# Reshaping a nanobody against a SnoaL-like protein

A methionine sits on a helix of the target, a SnoaL-like domain-containing protein from Cyanophyceae, offering a flexible, nonpolar side chain to a partner. The binder facing it is a nanobody of 119 residues. All structures and outcomes here are computed, not measured: the effect of each change is inferred from a prediction of the interface.

Target sequence: MSTISTQAIATLIANYFAATRAMDVEAWLETFAEDAIDYDPVGGAVLEGHTAIRQFFLSIAGMFETVGLTEEFVHIVDNEVAVKWTGRGIGKNGHEVIFEGIDIFEINAAGKIQTLRAYWNPEVAIAALQR

Starting nanobody: QVQLVESGGGLVQAGGSLRLSCAASGSTDGVIAMGWYRQAPGKQRELVAAILADGRTLYADSVKGRFTISRDNAKNTVYLQMNSLKPGDTAVYYCNLVTYDDGRFYDYWGQGTQVTVSS

A model of the two together, with the target as the first chain:
Amino acid sequence: MSTISTQAIATLIANYFAATRAMDVEAWLETFAEDAIDYDPVGGAVLEGHTAIRQFFLSIAGMFETVGLTEEFVHIVDNEVAVKWTGRGIGKNGHEVIFEGIDIFEINAAGKIQTLRAYWNPEVAIAALQR
Amino acid sequence: QVQLVESGGGLVQAGGSLRLSCAASGSTDGVIAMGWYRQAPGKQRELVAAILADGRTLYADSVKGRFTISRDNAKNTVYLQMNSLKPGDTAVYYCNLVTYDDGRFYDYWGQGTQVTVSS
């Protein structure tokens, strides 16, 4: 029995990425379950719950004048989503920074992100601010 | 309102060391990152090192292994230990503090401290 439609999942994913482009941490957090786990990036620290997830967003976004992610490709199967995205930002020196990654989402029955696995390297994105 | 005061700059021979300090005063609620940027004459300001609220550190490739950023929360002070200095490290070094409050990001900058590395 499905408790969440494909259309609702697509809308949730669009909201997630739109919130990054708005640099709106609260709108972004609303896409996550309160007990969500964010492996962001995969291989790094595990972010458990809204407090840790919020702080990560703010820490990354605060290194830029502006930054945002655009979903290039979205593929939904049942309650899981694979997304290829591109990040664009302007560093505090005025230079454009371009980076990319892949996110794997698991959506719960309430229509919230329960698990996120983000395949990207934040150090590469932030290292571009050094030029 | 936050004020940042840098200290520790100066003239040093190549291969030498300096330790920069940046003391933050005023309201430091909502700090999400502190860091150091530098600007050489005729060049744009560039990130040197940052320390995030969760303790993660970030470094420019050109300074990795030579510079170490650290923070003393009791003193609201961030430090940059600069070892094995090269003439290319010559620049004005600026302390940066980023806060998030009431839905907005705020950047605070120090006045800068000159570091000059002679060959």

Numbering is sequential along each chain and follows no antibody scheme. The methionine is target M63, and in the starting model it meets binder L47 and A50. The nanobody's CDR loops lie against the neighbouring helical residues, while its framework reaches target H95 and Q130. Each trial alters the template, meaning the best design so far, and is compared with it.

## Trial 1: A50K

The thing to know about A50K is that it is predicted to weaken the interaction greatly. Binder A50, in CDR2, rests against target M63, whereas the lysine variant yields no reliable pose. A long, charged side chain probably suits this nonpolar spot poorly. The template keeps alanine.

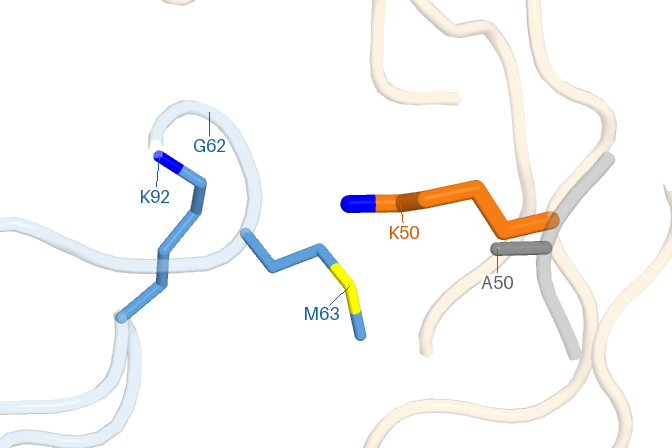
A50K near target G62, M63 and K92, with the old side chain in gray, the new one in orange and target residues in blue. In every panel, a dashed line is a polar contact in that particular model; the discussion ignores those that don't recur across predictions.

## Trial 2: D107Q

Were the binder to take on D107Q, the expected result would be a large loss of binding. Binder D107, in CDR3, forms a salt bridge with target K92, despite lying near the like-charged target E65. With glutamine, the complex cannot be modelled with confidence. The salt bridge seems to outweigh any repulsion, and aspartate stays.

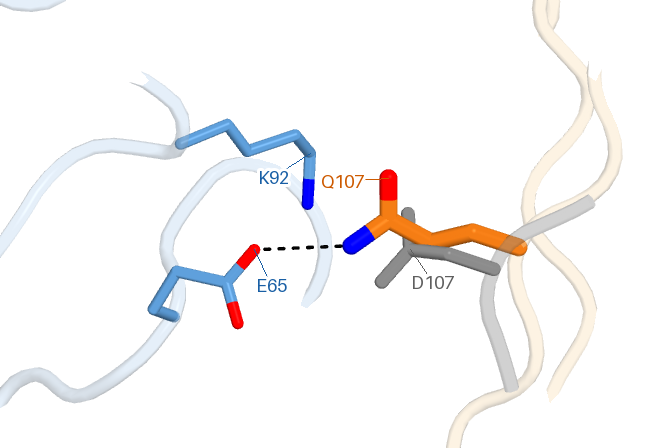
D107Q beside target E65 and K92.

## Trial 3: A33V

Applied to the template, A33V favors binding in the prediction. Binder A33, in CDR1, makes no consistent contact, but valine reaches target S59 and M63. Its extra methyl groups plausibly fill space against the helix without introducing a polar group. Binder K64 also gains a salt bridge to target E123. V33 enters the template.

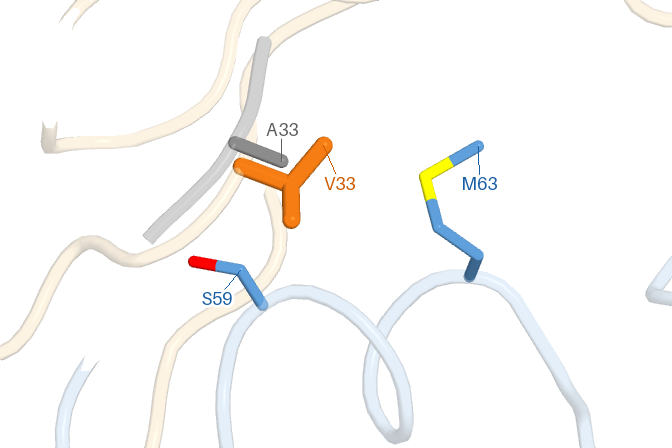
A33V with target S59 and M63.

## Trial 4: L58I

Provided L58I is present, the binder's hold is predicted to stay about the same. Leucine and isoleucine at this CDR2 position both lean on target I126, so the contact appears indifferent to where the nonpolar side chain branches. Leucine is retained.

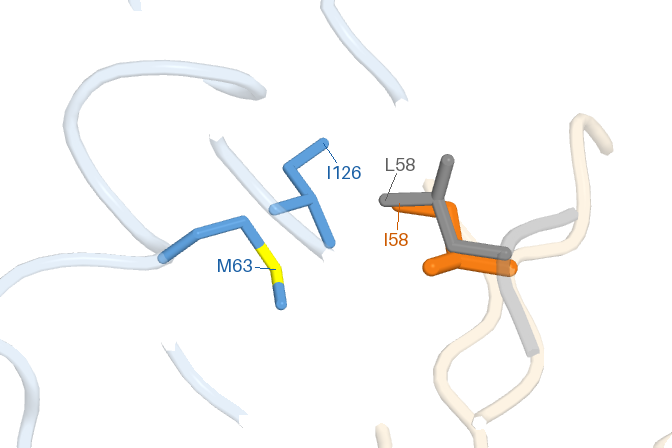
Binder change L58I with target M63 and I126.

## Trial 5: L52N

The L52N variant, modelled with the target, is seemingly a weaker binder. Binder L52, in CDR2, lies against target S59. Asparagine keeps that contact and adds a hydrogen bond, but neighbouring binder A53 loses target Q55. The new bond may not repay the cost of taking an amide out of water. The change is dropped.

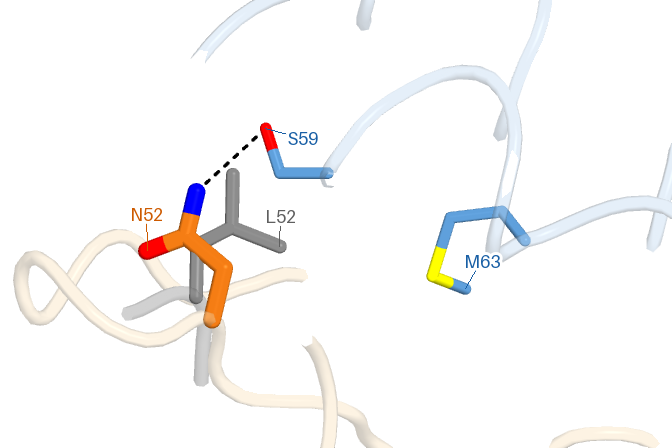
L52N with target S59 and M63.

## Trial 6: F105V

The predicted interface after F105V is much less stable. Binder F105, in CDR3, spreads its ring over target M23, L58, A61 and G62, and the valine variant finds no dependable placement. Valine is probably too short to cover this largely nonpolar patch. The template is unchanged.

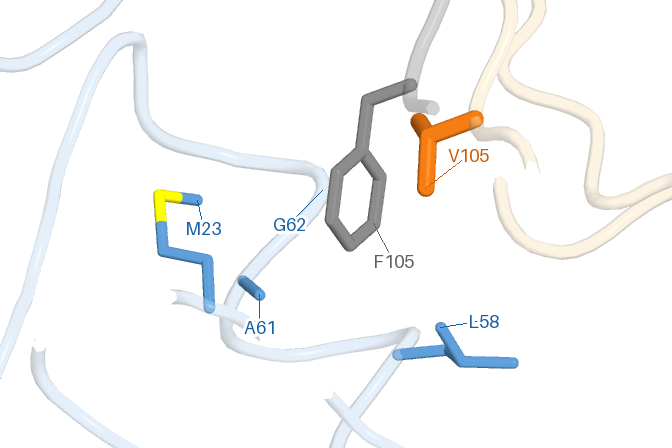
F105V with target M23, L58, A61 and G62.

## Trial 7: R56M

R56M is predicted to strengthen the interaction. The CDR2 arginine lies against target F56, while methionine only grazes target P41, and binder L47 gains contact with target I126. Removing a charge from nonpolar surroundings may help, although methionine's own slight contact hardly explains the gain. M56 joins V33 in the template.

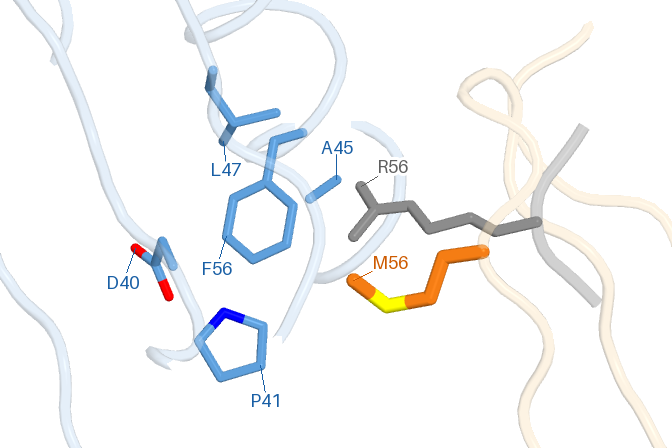
R56M with target D40, P41, A45, L47 and F56.

## Trial 8: Y100F

Were the binder to adopt Y100F, essentially no change in binding would be expected. Either ring at this CDR3 position covers target V25 and L58, suggesting that the tyrosine hydroxyl contributes little. Binder L47 loses target L129 at no evident cost. Tyrosine stays.

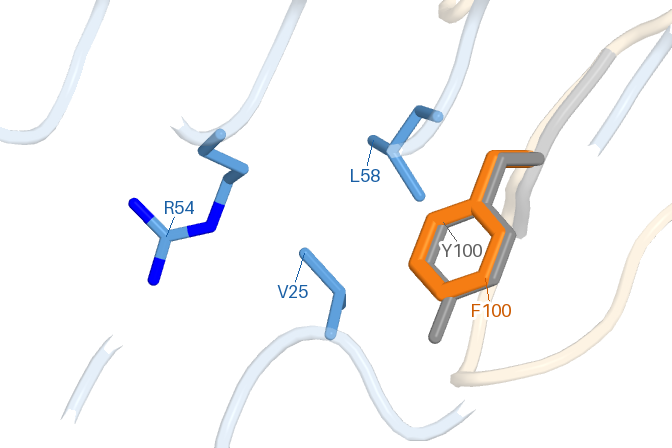
Y100F with target V25, R54 and L58.

## Trial 9: Y59K

On this template, Y59K is computed to be binding-neutral. Binder Y59, in CDR2, has no persistent contact here. Lysine brushes target E123, and binder L58 gains contact with the same residue. The opposite charges form no salt bridge, which may be why nothing is gained. The change is not kept.

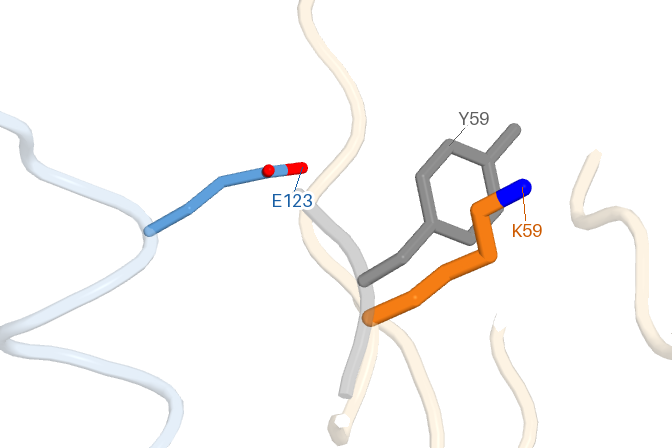
Y59K near target E123.

## Trial 10: Y100H

With Y100H present, the binder's grip is expected to hold much as before. Histidine keeps the contact with target L58 but gives up V25, and binder L47 again loses target L129. A smaller, more polar ring evidently suffices, so the V25 contact seems dispensable. The template retains tyrosine.

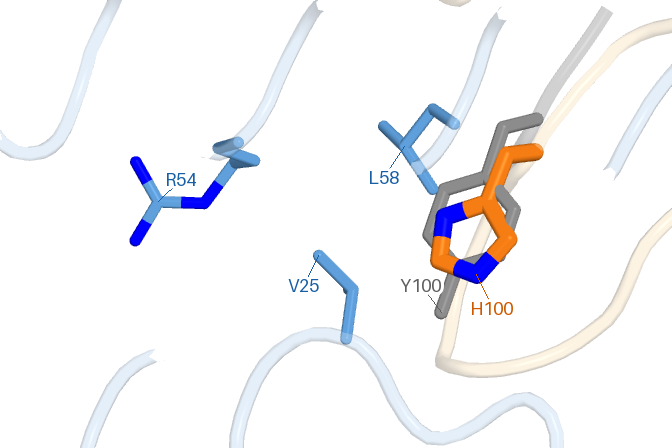
Y100H with target V25, R54 and L58.

## Trial 11: F105T

The modelled F105T variant appears to be a far weaker binder. Of the patch covered by phenylalanine, threonine only skims target L58, and binder L47 loses target L129. Threonine is short and branched at the β-carbon, like valine, so the two probably share a lack of reach. It is not carried forward.

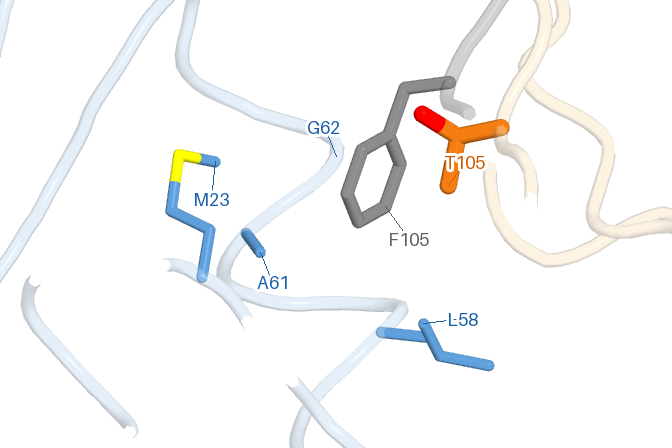
F105T with target M23, L58, A61 and G62.

## Trial 12: F105L

The interface after F105L is plausibly as stable as before, by prediction. Leucine retains only target A61 from the original patch. Elsewhere, binder I32 gains target S59 and binder L58 gains target M63, while binder L47 loses target I126 and L129.

An aromatic ring thus seems unnecessary. Leucine extends further than valine or threonine, and the shifted contacts may make up for what it leaves uncovered. Phenylalanine remains in the template.

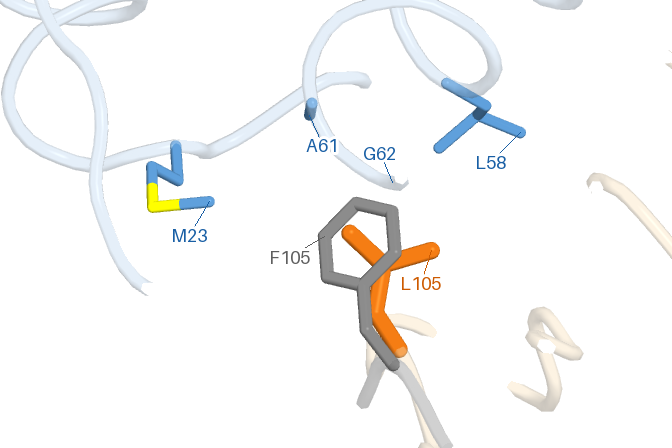
F105L with target M23, L58, A61 and G62.

## Trial 13: D107Y

D107Y weakens the predicted interaction sharply. Tyrosine touches and hydrogen-bonds to both target K92 and G62, the latter through its backbone, but the salt bridge is gone. New contacts appear with target F56, S59 and Q130, while binder V33 and L47 lose target M63 and binder Y37 loses target K92.

Glutamine and tyrosine differ in shape, yet both remove the negative charge, which points to that charge as the important feature. D107 is retained.

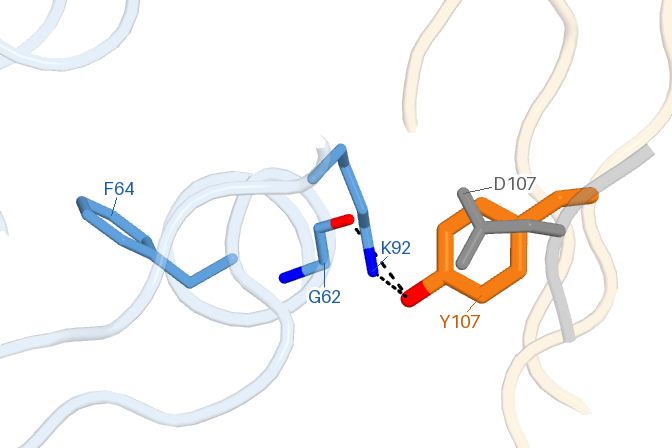
D107Y with target G62, F64 and K92.

## Trial 14: A50K

Were the present template, with V33 and M56, to take on A50K, the predicted result would be a large loss of binding. Lysine touches target M63 as alanine does, but binder V33 and L47 both lose that methionine, and L47 also loses target L129. Binder M56 gains target P122. As suspected in trial 1, lysine seems to fit poorly, perhaps by crowding its neighbours away from M63. Alanine stays.

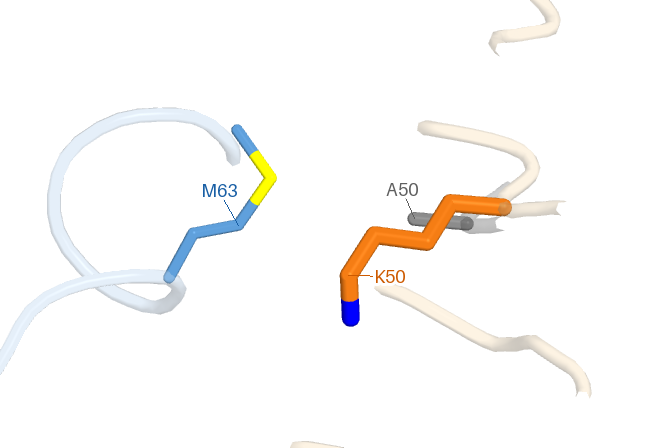
A50K beside target M63.

## Trial 15: L52I

Applied to the template, L52I is neutral for predicted binding. Isoleucine preserves the contact with target S59, while binder L58 gains target E123 and binder L47 loses target I126. Set beside asparagine, this suggests that nonpolar character matters more here than exact shape. Leucine is kept.

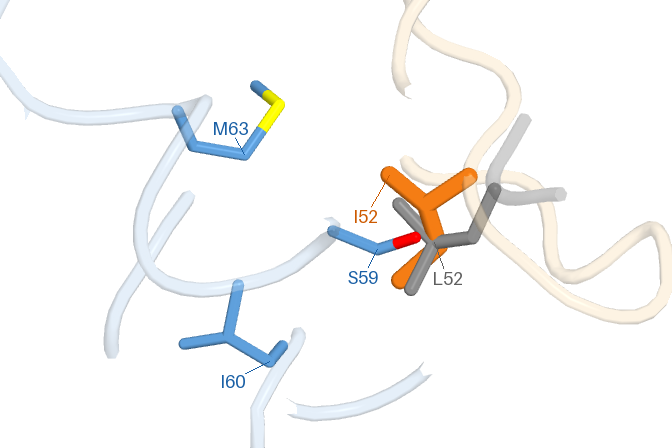
L52I with target S59, I60 and M63.

## Trial 16: I32V

Once I32V is present, the binder's hold is predicted to tighten greatly. Binder I32, in CDR1, touches target L58 and makes a backbone hydrogen bond to target S59. Valine keeps both and also packs against S59.

The surroundings shift too. Binder V33 trades target S59 for G62, binder L52 reaches target F56, and binder A53 gains a backbone hydrogen bond to target S59, although binder L47 and A50 leave target M63. Removing one methyl group may let CDR1 and CDR2 settle more closely on the helix. V32 is carried forward.

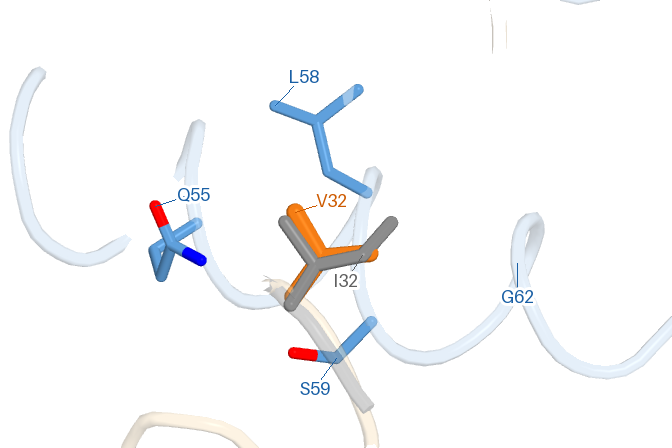
I32V with target Q55, L58, S59 and G62.

## Trial 17: Y59W

In the modelled complex, the Y59W variant seems a weaker binder. On this template, binder Y59 makes a backbone hydrogen bond to target E123. Tryptophan lacks it and only glances off target E123, I126 and Q130.

Binder L47 and A50 regain target M63, but binder V32 loses its packing on target S59, binder R45 its backbone hydrogen bond to target N93, and L47 its contact with target L129. The bulky ring may partly undo the fit reached with V32. The change is discarded.

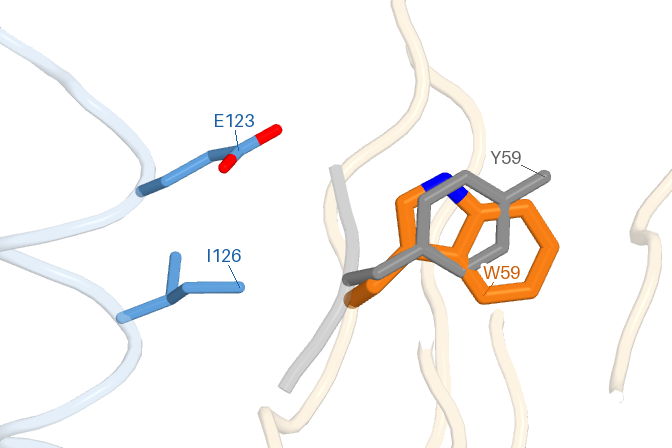
Y59W with target E123 and I126.

## Trial 18: T28I

The computed interface after T28I is about as stable as before. Neither side chain at this CDR1 position makes steady contact with the target, so the added nonpolar surface presumably has nothing to cover. Threonine stays.

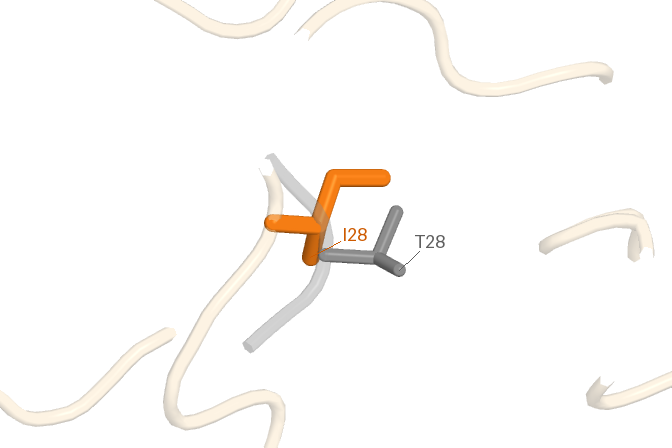
T28I, with no target residue close enough to be drawn.

## What the target asks of a binder

The best design carries I32V+A33V+R56M. It has a confidently modelled interface and is predicted to bind far better than the starting nanobody.

Final nanobody: QVQLVESGGGLVQAGGSLRLSCAASGSTDGVVVMGWYRQAPGKQRELVAAILADGMTLYADSVKGRFTISRDNAKNTVYLQMNSLKPGDTAVYYCNLVTYDDGRFYDYWGQGTQVTVSS

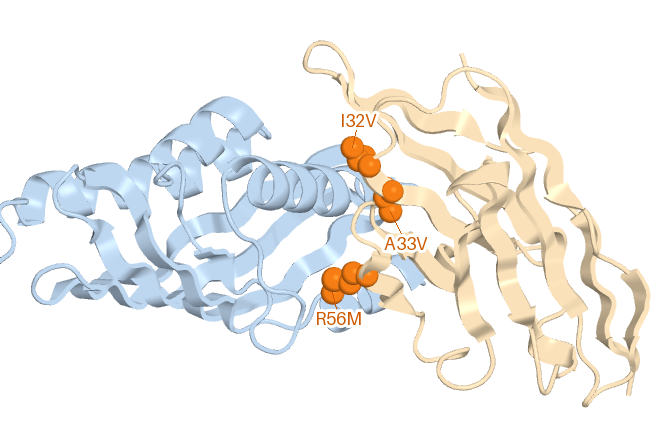
The whole final complex, with the target in pale blue, the binder in pale orange and the side chains that differ from the start as orange spheres.

The predictions favor close, nonpolar packing along the target helix from Q55 to M63. Valine suits binder positions 32 and 33, and leucine or isoleucine suits 52. Binder 105 calls for a hydrophobic side chain with reach, phenylalanine or leucine, while binder 100 accepts tyrosine, phenylalanine or histidine.

Toward target P122, E123 and I126, the models accept leucine or isoleucine at binder 58 and prefer methionine to arginine at 56. The clearest polar requirement is aspartate at binder 107, opposite target K92. Binder Q44 and K64 also pair with target H95 and E123, though no trial tests them.

The predictions disfavor lysine at binder 50, asparagine at 52, tryptophan at 59, short β-branched residues at 105 and loss of the charge at 107. Neither added bulk nor a new side-chain hydrogen bond is a dependable route to predicted affinity here; what the models favor is a side chain sized to let its neighbours stay seated on the helix.